The starting design is an antibody Fv modelled against a mostly helical face of small ribosomal subunit protein uS15 from Leptospira biflexa serovar Patoc. All structures and outcomes here are computational predictions, and none is measured by experiment.

Target sequence: MITKEQKQQIIATFGSKPNDTGSAEVQIALLDSRIKDLTEHFKANKKDFHSRRGLIAMVNQRKSLLEYLKRSNLESYKKLIEKLGLRK

Starting design: VH: QVQLVQSGAEVKKPGASVKVSCKASGYTSLLNIMHWVRQAPGQGLEWMGRIFFTWRVTKYAPRLQDRVTMTRDTSTSTVYMELSSLRSEDTAVYYCARTENTPQQYWGQGTTVTVSS VL: DVVMTQSPLSLPVTLGQPASISCKSSQSLDKKDINRFINWFQQRPGQSPRRLIYEVSNRDSGVPDRFSGSGSGTDFTLKISRVEAEDVGVYYCMQSNLLLGTFGQGTRLEIK

This is the structural model for those sequences.
Amino acid sequence: MITKEQKQQIIATFGSKPNDTGSAEVQIALLDSRIKDLTEHFKANKKDFHSRRGLIAMVNQRKSLLEYLKRSNLESYKKLIEKLGLRK
Amino acid sequence: QVQLVQSGAEVKKPGASVKVSCKASGYTSLLNIMHWVRQAPGQGLEWMGRIFFTWRVTKYAPRLQDRVTMTRDTSTSTVYMELSSLRSEDTAVYYCARTENTPQQYWGQGTTVTVSS
Amino acid sequence: DVVMTQSPLSLPVTLGQPASISCKSSQSLDKKDINRFINWFQQRPGQSPRRLIYEVSNRDSGVPDRFSGSGSGTDFTLKISRVEAEDVGVYYCMQSNLLLGTFGQGTRLEIK
Repeated sequence: MITKEQKQQIIATFGSKPNDTGSAEVQIALLDSRIKDLTEHFKANKKDFHSRRGLIAMVNQRKSLLEYLKRSNLESYKKLIEKLGLRK
Repeated sequence: QVQLVQSGAEVKKPGASVKVSCKASGYTSLLNIMHWVRQAPGQGLEWMGRIFFTWRVTKYAPRLQDRVTMTRDTSTSTVYMELSSLRSEDTAVYYCARTENTPQQYWGQGTTVTVSS
Repeated sequence: DVVMTQSPLSLPVTLGQPASISCKSSQSLDKKDINRFINWFQQRPGQSPRRLIYEVSNRDSGVPDRFSGSGSGTDFTLKISRVEAEDVGVYYCMQSNLLLGTFGQGTRLEIK
């Protein structure tokens, strides 16, 4: 779904450390983009039952990573939810 | 089969602002990066900045960051570039360009902005 | 703060012959920087630019295989193995570094 260029821009925008190959911030941003993209697909294809199950799973995955990030780096968590337009 | 359609040409006086729109049509993903590039008459390309459409997260060229603002409207799949405090040097063709999921990039047709007294 | 310098600025070429365009950066692009890759763009007369090459050597979708990119460090090259009439235009290299972009000044390719 995502190009190498897009991933590099996401890593540059949301990543924080060179020794973190898949930092929680980057993984959350990637999940958030897929959640938003699939949400638009569901609005156009309301009968797609498989997309609804996939959406729920990704929302739960994002929640788990956000809870981890909040525990491990609260300042990064706060910046990330602001950039993504999320509120808890 | 993405098309980027930009707003029409503009003539402005120095000190004014201009806002150029770039609307995506066809199949599109919300995860896209829209770049703005301008070209003064007879000159090369100048990168102005980019915006993540999904999050409205921006980065601007340092030369322009005090005067440029990029925004988007998710309901219309449109990105806007606004340049304030216009000078004659801002006379240029303004292009939007975006990256899709595949290794390809789409460009708008360009918007001519003329700044003259 | 990276400056990209192209040479030549004007490149007359005979149809069917090869062409080569050089792009040099003011800083080495091999350092760890996730946006240090080189792109090449083509702008035909009266048209919008289009990307030909991304990440030094990868052709964009629909770009003919006569176009190739190479390089490392500070020196990068775009090659056209056999120039065709449709290749007339201006070619730009571009560096992306930490989300910033910098274009070279352009190389005008013309048919002799």

Binder residues are marked HC (heavy chain) or LC (light chain), and unmarked residues belong to the target. Numbering runs sequentially along each chain and follows no antibody scheme.

CDR-H1 lies along target S33, D37 and E40. In CDR-H2, HC W55 rests against I10, F14 and L84, while HC R50 and HC F52 meet Q9 and T13. The light chain covers K4, E5, Q8 and A12, near the target's N-terminus.

## Round 1: Both CDR3 loops

What comes of E to H at HC position 100 and L to F at LC position 99, where the glutamate grazes T3 and Q6 and the leucine rests on A12? The calculation sees little difference, so the starting design stays. HC H100 remains peripheral, and LC F99, though larger, only brushes A12.

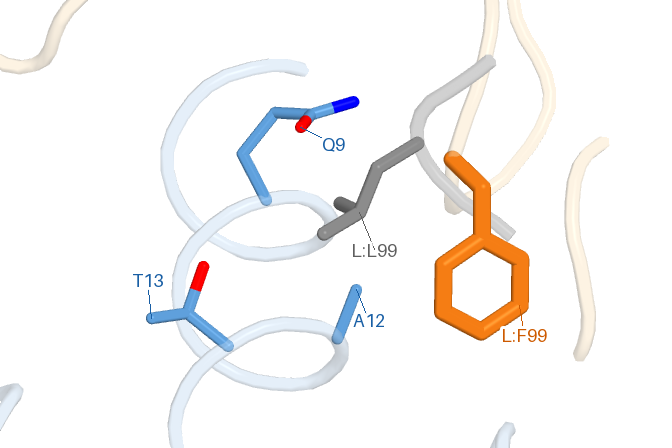
L to F at LC position 99 near Q9, A12 and T13, with the old side chain gray, the new one orange and target residues blue. In every panel, a dashed line is a polar contact in that particular model; the text follows the consensus of the predictions, so the two can differ.

## Round 2: HC 100

What if that same glutamate, at the fringe of T3 and Q6, changes alone, E to T at HC position 100? The result is a tie, and the replacement is dropped. HC T100 gains a backbone hydrogen bond to Q6, apparently of little net value.

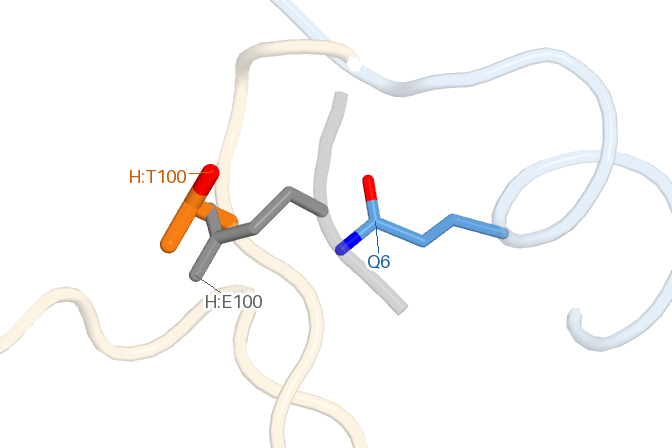
E to T at HC position 100, beside target Q6.

## Round 3: HC 30 and 31, LC 101

HC L30 leans on E40, HC L31 touches I2, S33 and Q6, and LC G101 has no lasting contact. How do L to T at HC position 30, L to S at HC position 31 and G to Y at LC position 101 fare?

Together they outperform the start in silico and become the best design so far. HC T30 hydrogen-bonds to D37, HC S31 to S33 and D37, and LC Y101 to E5. Hydroxyl groups plausibly suit this polar, acidic surface, though no single replacement can take the credit.

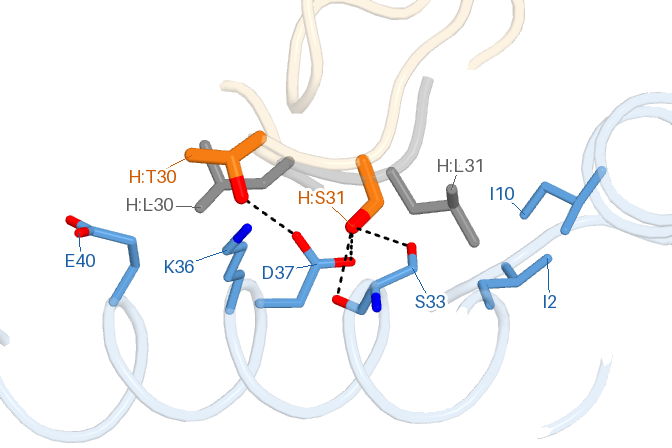
L to T at HC position 30 and L to S at HC position 31, near target S33, D37 and E40.

## Round 4: LC 34 and 37

LC I34 skims N19, and LC F37 lies against K4 and Q8. What follows from I to S at LC position 34 and F to V at LC position 37? The variant comes out level and is set aside. Neither new residue keeps a steady contact, which suggests that this packing is dispensable or offset by new heavy-chain contacts.

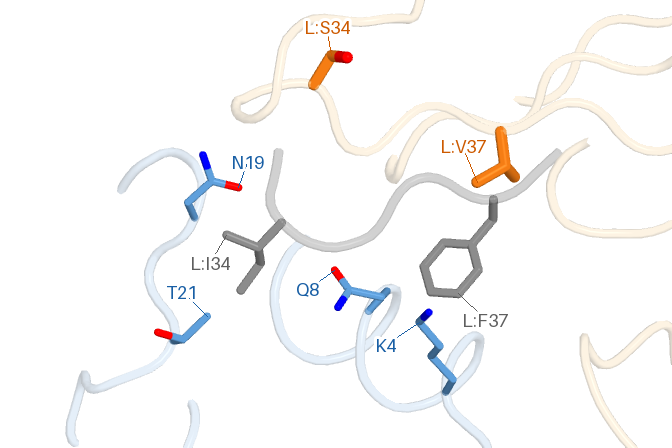
I to S at LC position 34 and F to V at LC position 37, near target K4, Q8 and N19.

## Round 5: HC 29 and LC 101

HC S29 hydrogen-bonds to D37, as LC Y101 does to E5. What happens with S to F at HC position 29 and Y to E at LC position 101? The calculation disfavors the pair. No reliable pose emerges, so contacts cannot explain the loss, although repulsion between the new glutamate and target E5 is a reasonable guess.

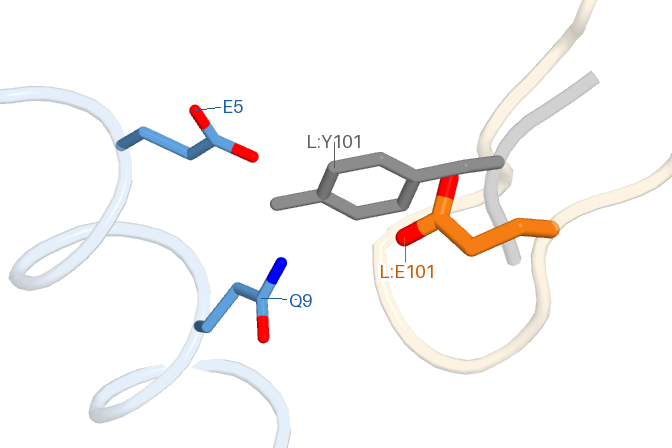
Y to E at LC position 101, with target E5 and Q9.

## Round 6: HC 31 and LC 32

HC S31 bonds to Q6, S33 and D37, while LC K32 hardly reaches N19. How does the design respond to S to Q at HC position 31 and K to M at LC position 32? It underperforms in silico. LC M32 finds P18, but HC Q31 holds none of the serine's partners, perhaps because glutamine is too long for the spot.

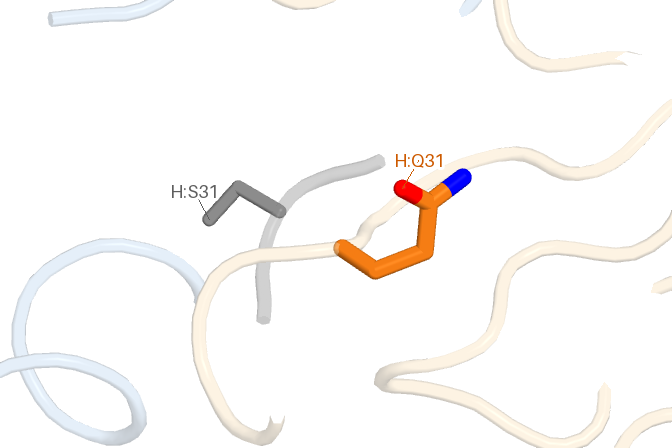
S to Q at HC position 31, with the old binder overlaid on the new pose and no target residue close enough to draw.

## Round 7: HC 33 and 55, LC 35

HC I33 touches Q6 and Q9, HC W55 spans I10, F14, A29, S33 and L84 while bonding to D32, and LC N35 bonds to Q8. What about I to T at HC position 33, W to Y at HC position 55 and N to K at LC position 35?

This combination is disfavored by the calculation. HC Y55 keeps D32 but lets go of I10 and A29, HC T33 just grazes Q9, and LC K35 merely leans on Q8. The pose shifts and CDR-H1 loses backbone hydrogen bonds, so the cost may be spread widely.

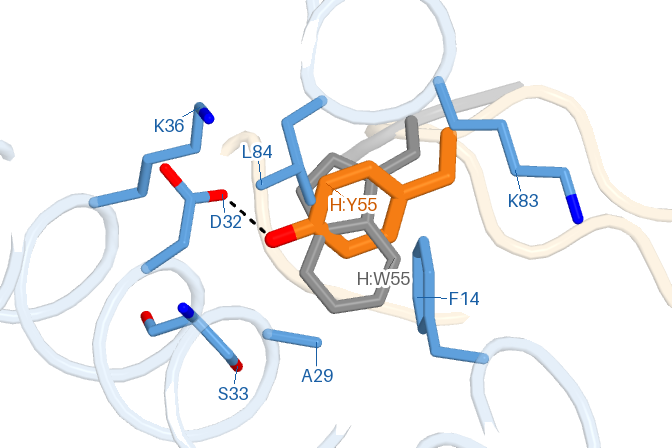
W to Y at HC position 55, among target F14, A29, D32 and L84.

## Round 8: LC 97

Does N to Q at LC position 97 matter, given that the asparagine has no steady target partner? The prediction scarcely moves, and the asparagine stays. Glutamine finds no partner either, which probably explains the tie.

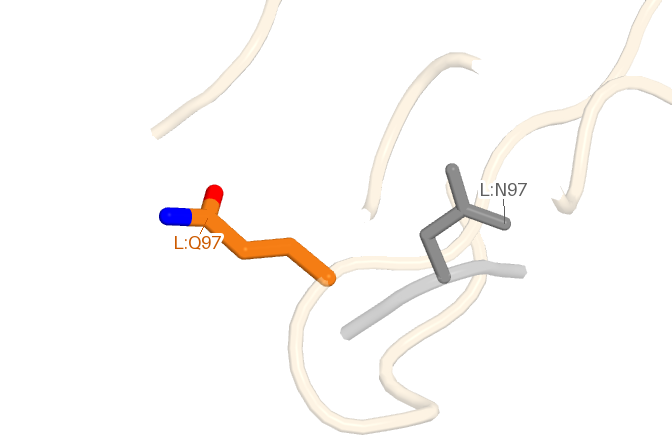
N to Q at LC position 97, with the old binder overlaid on the new pose and no target residue within drawing range.

## Round 9: HC 52 and 101

HC F52 covers Q9, I10 and T13, and HC N101 brushes T3. Where do F to M at HC position 52 and N to Y at HC position 101 lead? They end in a draw and are not kept. HC M52 retains only I10, while HC Y101 pairs its backbone with those of M1 and I2. Lost CDR-H1 backbone bonds may cancel that gain.

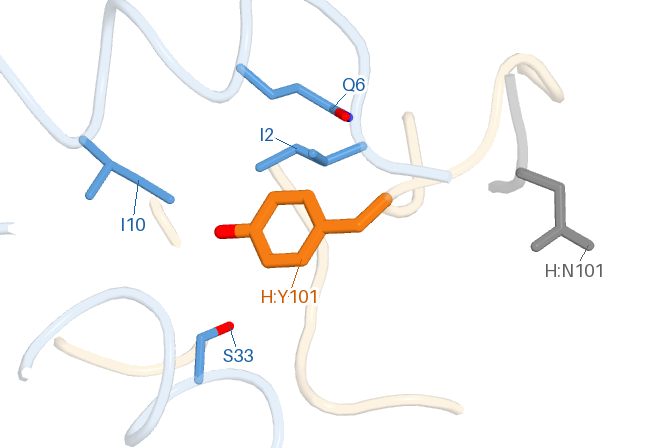
N to Y at HC position 101 near target I2 and Q6, with the old binder overlaid on the new pose.

## Round 10: HC 29, 52 and 55

HC S29 bonds to D37, HC F52 sits on Q9, I10 and T13, and HC W55 fills the patch around F14. What do S to F at HC position 29, F to L at HC position 52 and W to Y at HC position 55 do together?

They roughly match the best design so far, which stands. HC F29 rests on D37, HC L52 on Q9, and HC Y55 on F14, D32 and L84. Tolerance of HC F29 here points to the glutamate as the likelier problem in round 5.

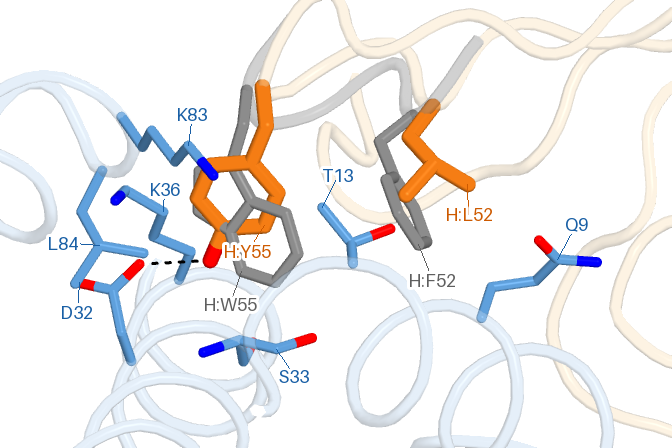
F to L at HC position 52 and W to Y at HC position 55, with target Q9, T13, D32 and L84.

## Round 11: HC 52 and LC 101

What if F to L at HC position 52, over Q9, I10 and T13, accompanies Y to P at LC position 101, where the tyrosine bonds to E5? The calculation has no preference, and nothing carries forward. HC L52 keeps Q9 and LC P101 has no stable contact, so the bond to E5 appears nonessential.

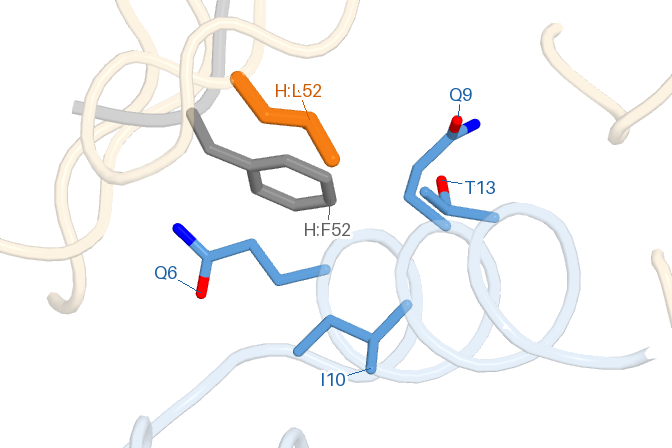
F to L at HC position 52, facing target Q9, I10 and T13.

## Round 12: HC 33 and 52

HC I33 meets Q6 and Q9, and HC F52 meets Q9, I10 and T13. How do I to T at HC position 33 and F to L at HC position 52 compare? They finish about even and are left behind. HC T33 hydrogen-bonds to Q9 as HC R50 stops doing so, possibly an even trade, and HC L52 makes only glancing contact.

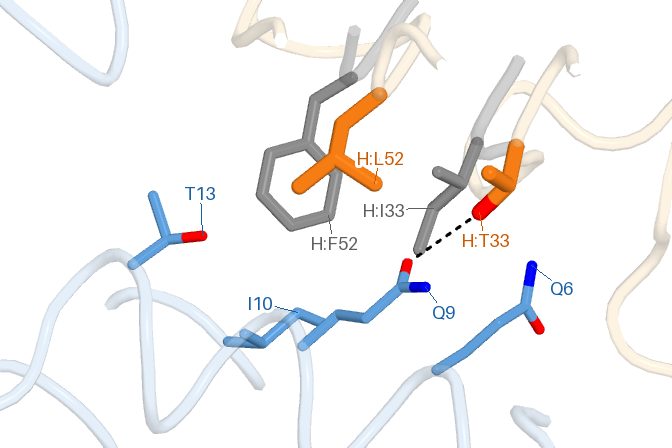
I to T at HC position 33 and F to L at HC position 52, near target Q6, Q9 and T13.

## Round 13: HC 55 and 102

HC W55 reaches across I10, F14, A29 and L84, whereas HC T102 only skims T3. What is the effect of W to Y at HC position 55 with T to S at HC position 102? The pair probably underperforms in silico. HC S102 stays marginal, and HC Y55 bonds to D32 and the S33 backbone but gives up I10 and A29. The smaller ring may carry a cost that depends on the accompanying replacements.

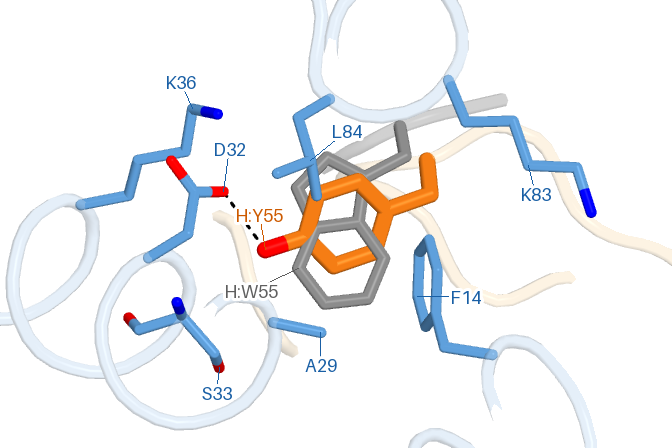
W to Y at HC position 55, beside target F14, A29, D32 and S33.

## Round 14: LC 35

LC N35 hydrogen-bonds to Q8, so what does N to D at LC position 35 bring? It is probably disfavored by the calculation. The aspartate bonds to Q8 through its backbone, and across the interface HC S31 loses D37. A small repositioning may be responsible, but the local contacts give no clear reason.

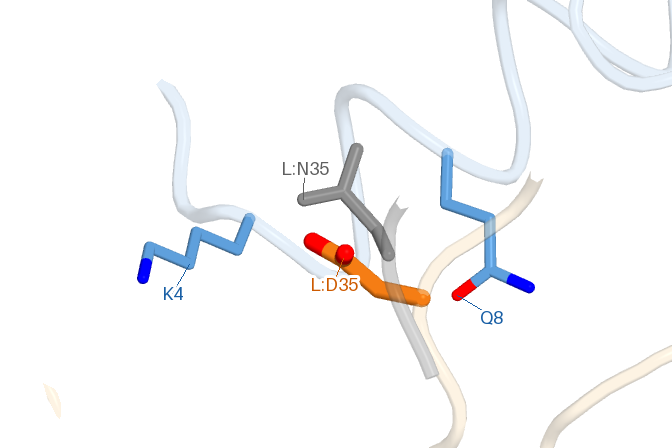
N to D at LC position 35, with target K4 and Q8.

## Round 15: HC 54 and 55

HC T54 touches K36, next to HC W55 on the patch around F14. How does T to R at HC position 54 work out alongside W to Y at HC position 55?

The calculation favors this pair, making it the best design so far. HC R54 forms salt bridges with D37 and E40, hydrogen-bonds to S33 and still lies along K36. HC Y55 contacts F14 and L84 and bonds to D32 and the S33 backbone, while CDR-H1 gives up bonds to D37. Since the tyrosine brings no gain in earlier combinations, charge pairing by the arginine is a likely contributor, although it is never tested alone.

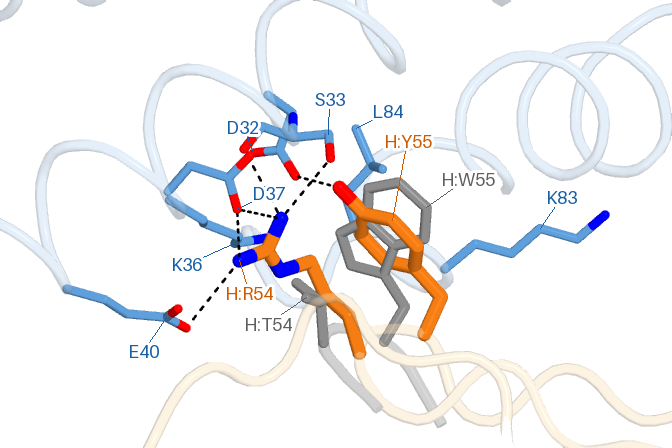
T to R at HC position 54 and W to Y at HC position 55, with target D32, S33, K36, D37 and E40.

## Round 16: HC 55 and 99, LC 35

HC Y55 holds F14, L84, D32 and S33. HC T99 lightly touches E5 and Q6, as LC N35 does Q8, P18 and N19. What results from Y to M at HC position 55, T to R at HC position 99 and N to F at LC position 35?

The variant underperforms in silico by a wide margin and yields no trustworthy pose. Losing the ring and hydroxyl of HC Y55 could be to blame, as could crowding by either enlarged side chain.

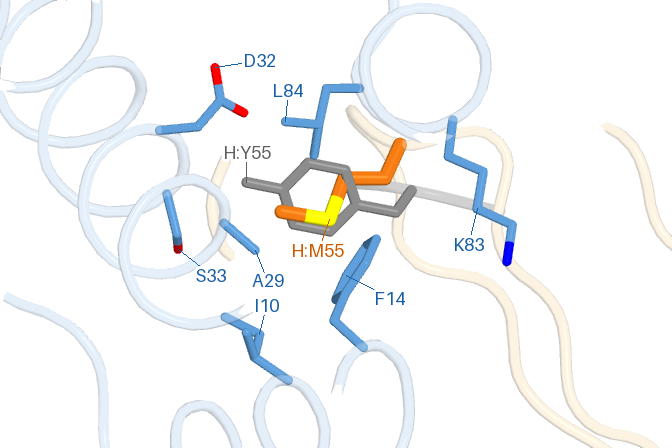
Y to M at HC position 55, with target F14, D32, S33 and L84.

## Round 17: HC 52 and 100

HC F52 now lies on Q9 and I10, and HC E100 still grazes T3 and Q6. What do F to L at HC position 52 and E to H at HC position 100 offer here? They are slightly favored by the calculation, and both join the best design so far. HC L52 touches only Q9, HC H100 remains peripheral, and LC E55 loses its salt bridge to K4, so the contacts leave this small gain unexplained.

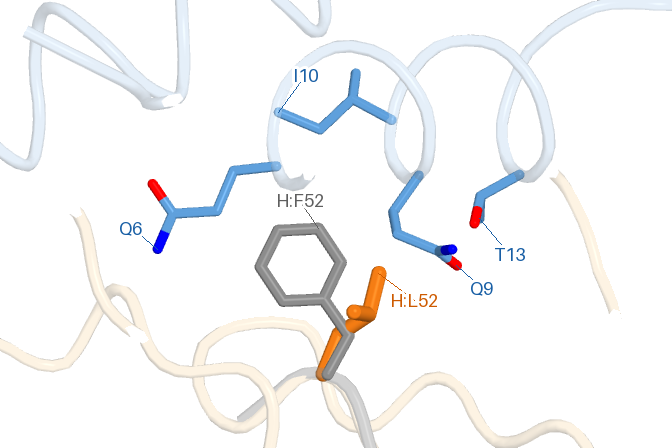
F to L at HC position 52, near target Q9, I10 and T13.

## Round 18: HC 57

With HC V57 resting on T13, what does V to A at HC position 57 do? Alanine outperforms valine in silico and is carried forward. It hardly reaches T13, while HC I33 regains its packing against Q9. Trimming the side chain may let neighboring residues settle against the helix.

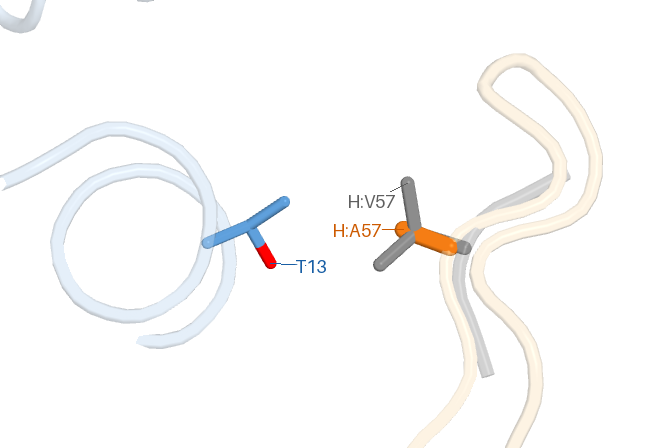
V to A at HC position 57, beside target T13.

## Round 19: LC 37 and 98

LC F37 lies against K4 and Q8, and LC L98 against P18. How do F to E at LC position 37 and L to R at LC position 98 perform? The outcome is essentially unchanged, and neither is adopted. LC E37 keeps K4, and LC R98 reaches A12 and hydrogen-bonds to N19, perhaps just balancing the packing given up.

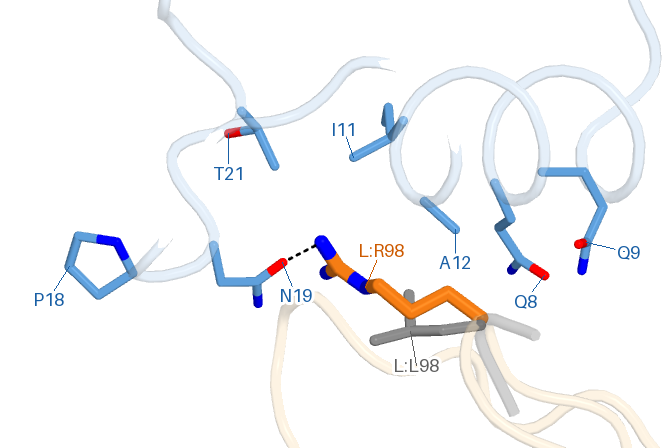
L to R at LC position 98, near target A12, P18 and N19.

## What the target asks of a binder

The overall best design carries the replacements from rounds 3, 15, 17 and 18. It far outperforms the start in silico, and its predicted interface is moderately confident.

Final design: VH: QVQLVQSGAEVKKPGASVKVSCKASGYTSTSNIMHWVRQAPGQGLEWMGRILFRYRATKYAPRLQDRVTMTRDTSTSTVYMELSSLRSEDTAVYYCARTHNTPQQYWGQGTTVTVSS VL: DVVMTQSPLSLPVTLGQPASISCKSSQSLDKKDINRFINWFQQRPGQSPRRLIYEVSNRDSGVPDRFSGSGSGTDFTLKISRVEAEDVGVYYCMQSNLLLYTFGQGTRLEIK

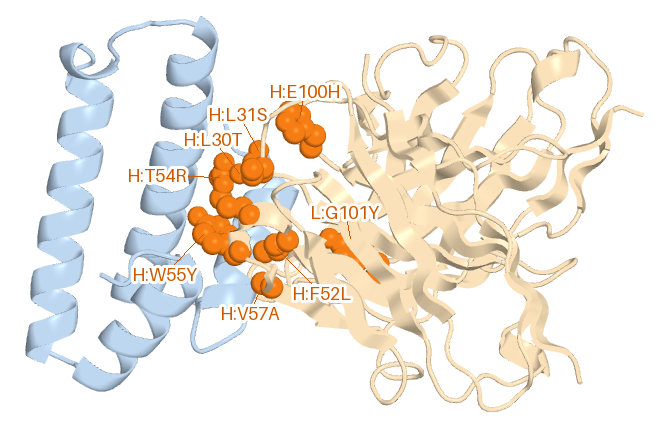
The final complex, with the target pale blue, the binder pale orange and side chains that differ from the start as orange spheres.

The predictions favor hydrogen-bond donors and positive charge facing target S33, D37 and E40. Arginine at HC 54 reaches all of them, with small hydroxyl residues close by: HC T30 on E40, and HC S31, which ends up bonding through its backbone to Q6. At HC 55 they favor an aromatic ring that covers F14 and L84 while donating a hydrogen bond to D32, as both tryptophan and tyrosine do.

Along the target's first helix, the modelled interface uses HC I33 for packing and HC R50 for hydrogen bonds to Q9 and T13. Extra bulk seems unnecessary here: leucine suffices at HC 52, and alanine at HC 57 is the only gain traced to a single replacement. The light chain adds contacts with K4, E5, Q8, A12 and P18, but tolerates varied side chains at LC 37, 98 and 99.

The predictions argue against glutamate at LC 101 near E5, a longer side chain at HC 31, loss of the ring at HC 55, arginine at HC 99 and replacing LC N35. Most of these warnings come from combined replacements, so they identify suspects without proving a cause.